Engineer: The target is a bacterial AMMECR1 domain-containing protein, paired with a 70-residue helical minibinder.

Target: MEGNHPYIKWAIDCIENYIKHGRKIEIRENLPEELLTRRSACFVSLHTLDGELRGCIGTIEPVYENLAVEIRENGIAAATRDYRFSPVSVDELDNIQVSVDVLSEPEYVESTDDLDPNIYGVIVISGWKKGVLLPALDGVDTVEEQLRIAKLKAGIYSSEPYEIYRFTVERYF

Starting binder: MSEEQMKELAEIIVELVMKTKNPDKAMEIVDQLLIHIDSKEFIKVLIEELEKVPNELSKRIINQLQQYFQ

Predicted starting complex, target first:
């Protein structure tokens, strides 16, 4: 696997060492400072070089101490524990590209006027029902459609009251 | 999700996928919409809706989704 961004280089190190050697590499002191100090949820996505999804695992709230650990754990999970796919083999690594999506902390939204499907993802919550939709999804052009889809994913009925949270996503590759 | 909600969501996914015409974007749409959906039942419903629109794009997506079962 190849990538230029420091977050992608770290994801590659974590995934390749796990696939090749069965080991989680340690968090090194000489990693880029942002990886060690930033605390964010992320998604690690694996695609074949021809663009097909090969694995994607992530968090919508930070689970670990810093982004370095978050990327390591989500990257290994994307490669080996995405139930949609078999575990990535050593022979596949040269045909896989990695991307990392880093999420902002979700903010409560009282008015749909504060949403924008091109800028903000949404989380909808009704009791224990929760649905998430990332921003900038091709073809989802209105807040109404964005919320409709998020509620369907959560199993929230149109008559149910629900809360809305918004977040931004920064993609690296 | 109820059965009715699953069918509604699957119909929306098919519509979004077919509007894009770019196969690489279509797969990305499917990926993003499936985030936090853990249901094999939903994947079966989505495959059934894709089979109603038989073309090269739908066949490609179906092939990938079938890996959920093996």

What is the site like?

Analyst: The binder's first helix lies against a target helix bearing R148, I149, L152 and K153. Its middle loop meets target F43, I60, V132 and L134, and its last helix reaches target E52, Y83 and R84. All structures and binding outcomes here are computed, not measured. Each variant is compared with the baseline, the best design so far.

Engineer: Binder L9 rests on target L152 and K153, and binder H36 on I60 and V132. Do L9K and H36R favour binding?

Analyst: They strongly disfavour predicted binding, and no reliable pose emerges. Lysine beside target K153 may replace hydrophobic packing with repulsion, though either swap could be responsible.

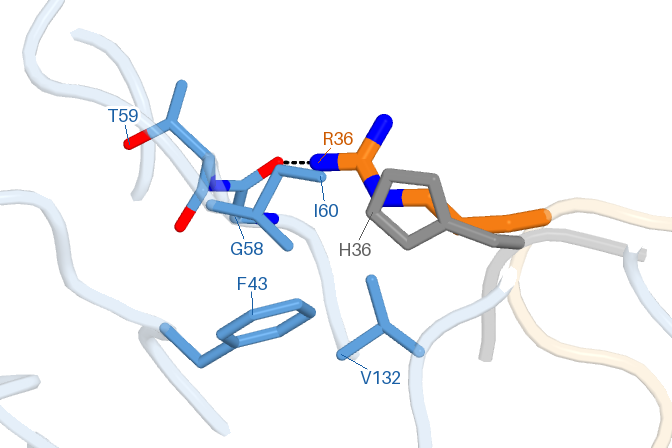
H36R with target F43, I60 and V132, showing the old side chain in grey, the new in orange and target residues in blue. Each close-up shows one of several predicted models, with close polar atoms joined by dashes; the text goes by what most predictions agree on, which may be fewer bonds.

Engineer: Binder S2 grazes target Y157, while binder I35 contacts F43 and L134, with a backbone hydrogen bond to K153. Are S2Y and I35V likely to hurt?

Analyst: Yes, the predicted interaction weakens. Y2 now lies against target Y157, which binder Q5 leaves. V35 keeps the same partners but, being shorter, may fill the space less well.

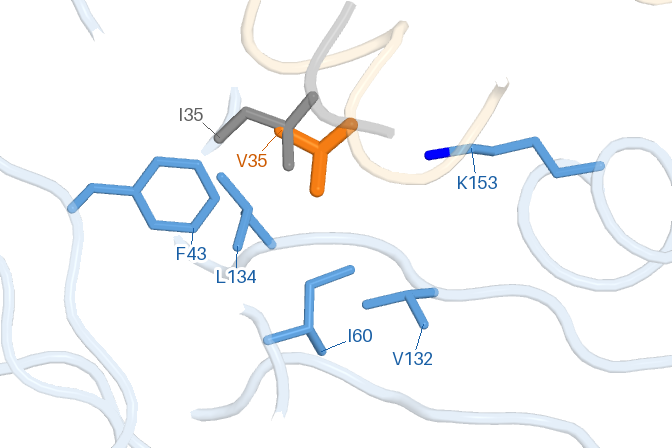
I35V with target F43, L134 and K153.

Engineer: Binder T20 brushes target D138, and binder I37 leans on K153. How do T20R and I37L alter recognition?

Analyst: Predicted recognition improves, and both join the baseline. R20 forms a salt bridge with target D138, which binder I29 stops packing against, and L37 stays on K153. The charge pair is a plausible cause, but neither swap is isolated.

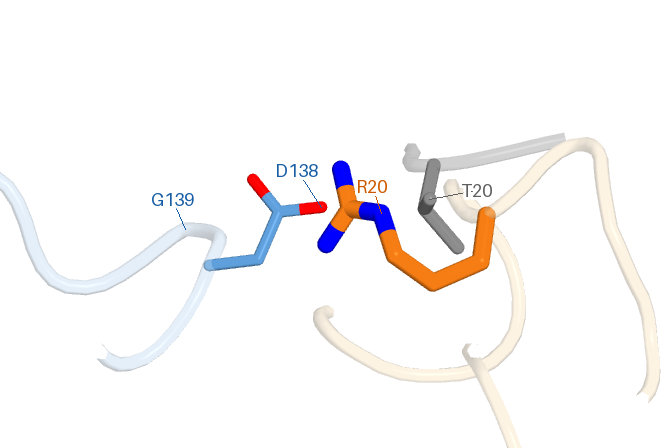
T20R with target D138 and G139.

Engineer: Binder L37 contacts target K153, and binder Y68 contacts Y83. Which way does binding move with L37E and Y68V?

Analyst: Sharply downward in the prediction. E37 hardly reaches target K153, and V68 sits on R84 and F85. Packing against the lysine's hydrocarbon stem may matter more than offering an opposite charge.

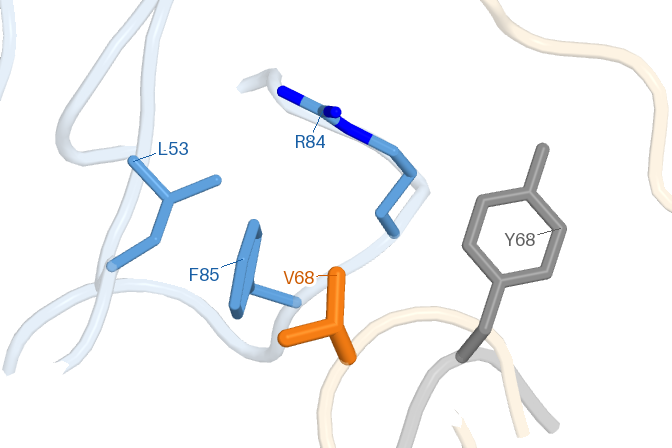
Y68V with target L53, R84 and F85, the old binder overlaid on the new pose.

Engineer: Binder Q64 skims target R84 and F85, and binder Q67 rests on R84. Do Q64F and Q67G favour binding?

Analyst: They favour predicted binding, and both are kept. F64 settles against target R84 and F85, G67 makes only glancing contact, and binder D24 gains target G51. An aromatic ring probably suits arginine's flat group and the neighbouring phenylalanine, though glycine may contribute.

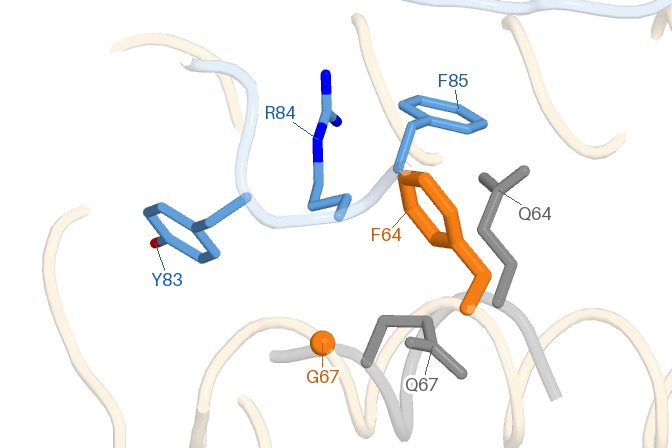
Q64F and Q67G with target Y83, R84 and F85.

Engineer: Binder Q32 touches target L134 and L137, and binder H36 touches I60, K130 and V132. Would Q32K and H36G hurt?

Analyst: No, the modelled interaction stays about the same, so the baseline stands. K32 keeps those partners but nears positively charged target R171. G36 loses steady contact, while binder L33 gains target L137. The histidine seems dispensable, unless other changes compensate.

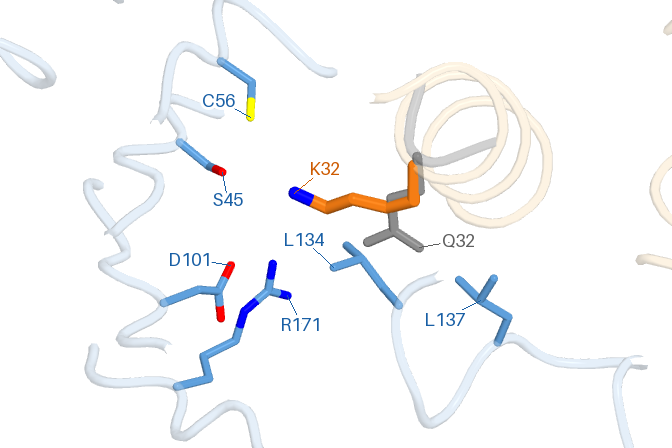
Q32K with target L134, L137 and R171.

Engineer: Binder L9 still meets target L152 and K153, and binder Q32 meets L134 and L137. How do L9R and Q32L affect recognition?

Analyst: Predicted recognition worsens greatly, leaving no dependable pose. A positive charge at position 9 is again a suspect, although Q32L cannot be cleared.

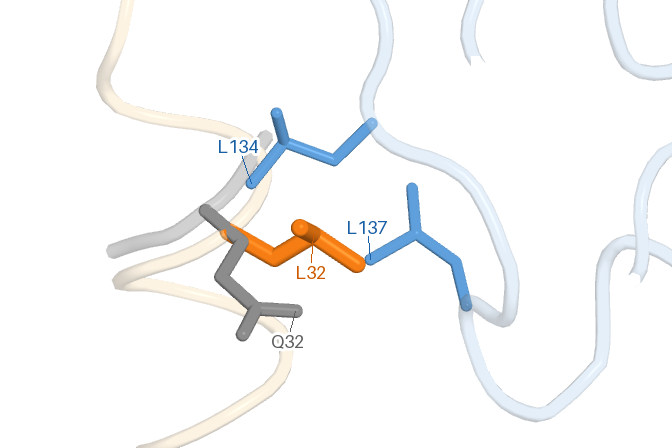
Q32L with target L134 and L137, the variant overlaid on the earlier design's pose.

Engineer: Binder R60 forms a salt bridge with target E52. Binder Y68 lies against Y83 and R84, hydrogen bonding to the latter. Where do R60H and Y68D take binding?

Analyst: Steeply downward, as computed. Neither new residue holds a steady contact, and binder D24 leaves target G51. Histidine is shorter and mostly uncharged, and aspartate lacks the ring, so this helix probably loses its footing.

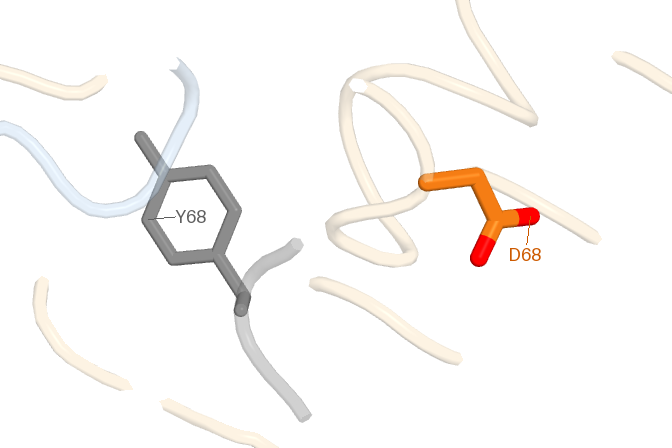
Y68D, the old binder overlaid on the new pose, with no target residue near enough to draw.

Engineer: Binder E8 pairs with target R148 and touches L152. Binder D24 touches G51 and the similarly charged E52. Do E8L and D24N favour binding?

Analyst: They are predicted neither to favour nor to disfavour it, and are not kept. L8 retains target L152 but loses the salt bridge. N24 sheds the repulsion and hydrogen bonds to the backbone of target D50 and G51. The effects may cancel, or both be small.

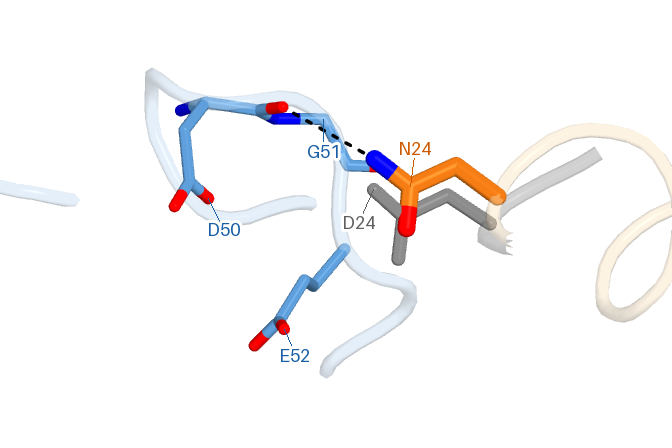
D24N with target D50, G51 and E52.

Engineer: Binder M27 has no stable contact, and binder I29 just reaches target D138. Are M27V and I29L likely to hurt?

Analyst: No, they are predicted to help, and both enter the baseline. V27 grazes target L53, and L29 rests against L137. That leucine pairing may bury more hydrophobic surface, though the credit cannot be divided.

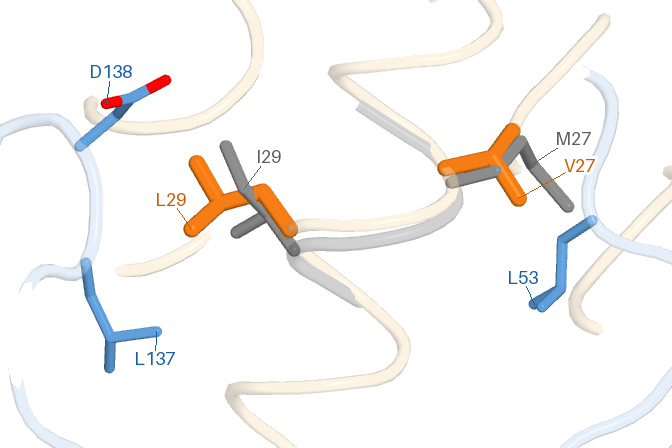
I29L and M27V with target L53, L137 and D138.

Engineer: Binder Q5 contacts target L152, G155 and Y157 and hydrogen bonds to the I156 backbone. Binder L33 has a backbone hydrogen bond to K153. How do Q5F and L33Y change recognition?

Analyst: Modelled recognition becomes far worse. F5 keeps its neighbours but loses the hydrogen bond. Y33 adds target L133, L137, V140 and I149, plus a hydrogen bond to the D138 backbone. However, binder M1 and R20 lose their packing on L152 and D138 respectively. The extra bulk may disturb the surrounding fit.

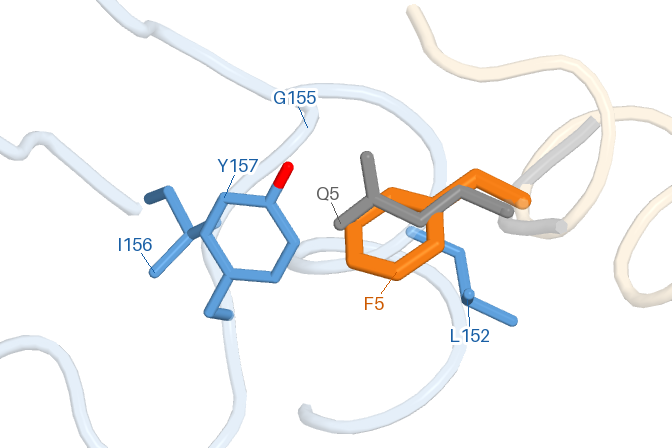
Q5F with target L152, G155, I156 and Y157.

Engineer: Binder E28 brushes target H47 and R171, and binder L34 brushes K153. Which way does binding go with E28P and L34V?

Analyst: Far downward in the prediction. P28 has no steady contact, and V34 still grazes K153. Binder D24 loses target G51, and binder H36 loses K130 and V132. Proline may distort the binder's second helix, and valine is also a poorer helix former than leucine.

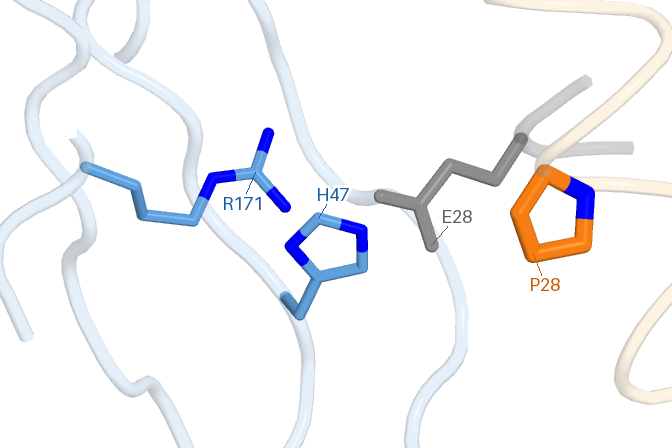
E28P with target H47 and R171.

Engineer: Binder L34 skims target K153, and binder G67 skims Y83 and R84. Do L34D and G67Y favour binding?

Analyst: They heavily disfavour computed binding. Neither new residue makes lasting contact. Binder D24 leaves target G51, binder Q32 leaves L134, and binder I35 loses its backbone bond to K153. L34 may support the binder's own shape, which would also fit the L34V variant.

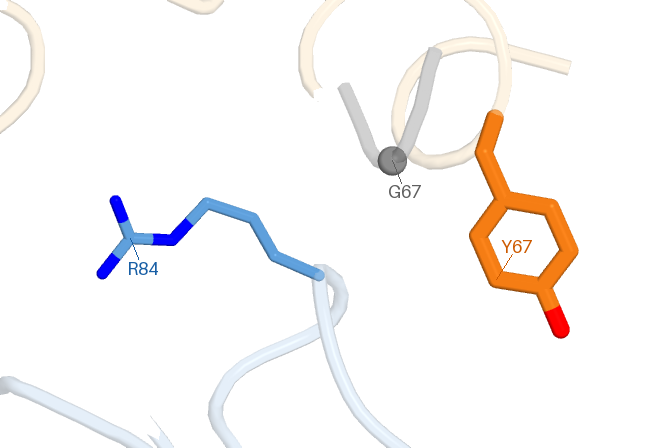
G67Y with target R84.

Engineer: Binder L29 sits on target L137, and binder L37 on K153. Would L29K and L37S hurt?

Analyst: Yes, they are expected to. K29 shifts to target D138, hydrogen bonding to its backbone, and S37 still meets K153. Binder I35 gains target I60, while binder H36 loses K130. These polar side chains probably cannot replace the leucines' hydrophobic surface.

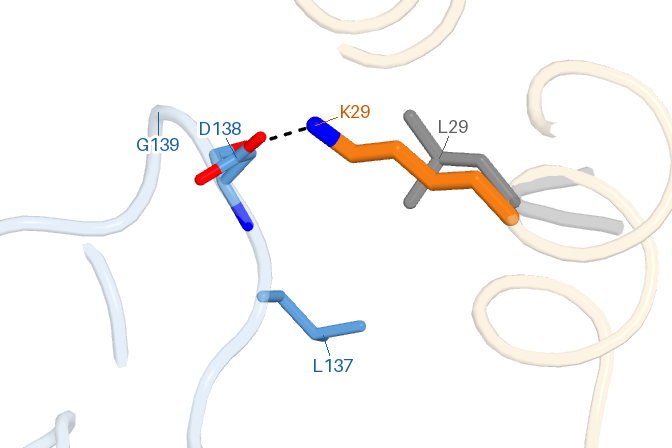
L29K with target L137, D138 and G139.

Engineer: Binder Q5 bonds to the target I156 backbone amid L152, G155 and Y157, and binder Q32 contacts L134 and L137. How do Q5L and Q32F alter recognition?

Analyst: Predicted recognition worsens greatly. With no trustworthy pose, contacts cannot explain why. Leucine, like phenylalanine, cannot make Q5's side-chain hydrogen bond, and F32 might crowd the site.

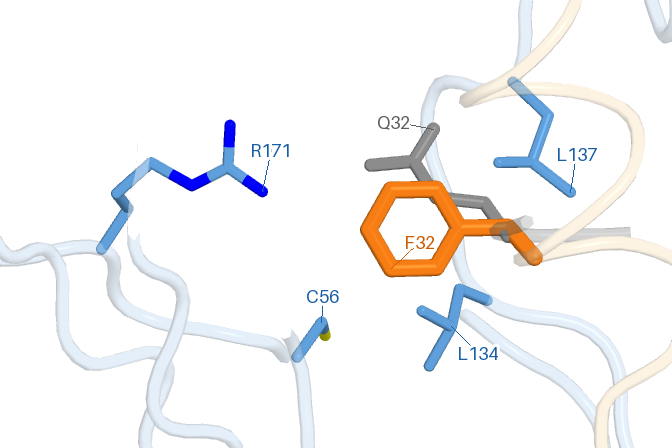
Q32F with target C56, L134, L137 and R171.

Engineer: Binder E3 has no steady contact, and binder D24 touches target G51 and E52. In which direction do E3P and D24N move binding?

Analyst: No clear change is predicted, so the baseline stays. P3 also lacks steady contact, while N24 keeps its neighbours and hydrogen bonds to the target D50 backbone. Both variants carrying D24N come out level, suggesting that the charge near E52 costs little.

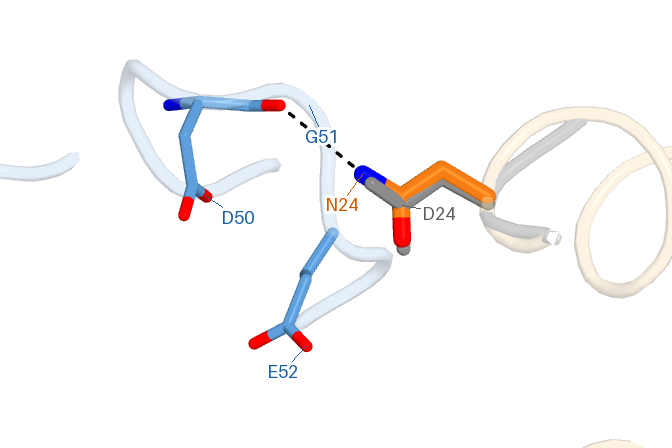
D24N with target D50, G51 and E52.

Engineer: Which design is best overall?

Analyst: The one carrying T20R, M27V, I29L, I37L, Q64F and Q67G, predicted to bind far better than the start, with a confidently modelled interface.

Its sequence: MSEEQMKELAEIIVELVMKRKNPDKAVELVDQLLIHLDSKEFIKVLIEELEKVPNELSKRIINFLQGYFQ

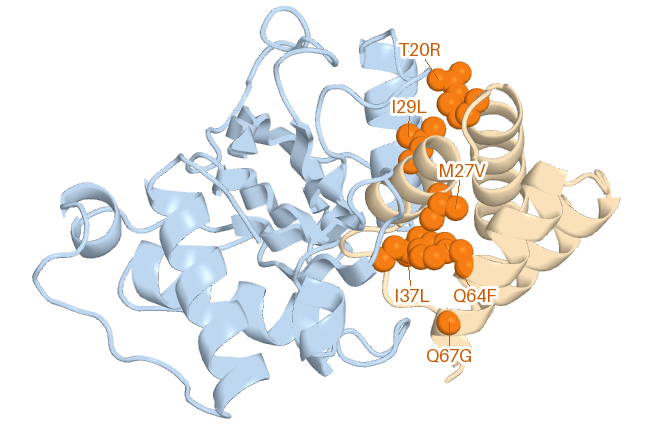
The final complex, with the target pale blue, the binder pale orange and side chains that differ from the start as orange spheres.

Engineer: What does this target want from a binder?

Analyst: The swaps come in pairs, so individual preferences are inferences. The predictions favour hydrophobic side chains at the centre: binder L9 and L37 around target L152 and K153, binder L29 against L137, and binder I35 against F43 and L134. They also favour aromatic rings at binder positions 64 and 68 beside target R84, arginines at 20 and 60 facing acidic D138 and E52, and glutamine at 5 for the I156 backbone.

Binder positions 3, 8, 24 and 36 appear to tolerate some change. The predictions argue against positive charge at 9, polar replacements for L29, L34 or L37, large hydrophobic residues at 32, tyrosine at 33, and proline within the second helix.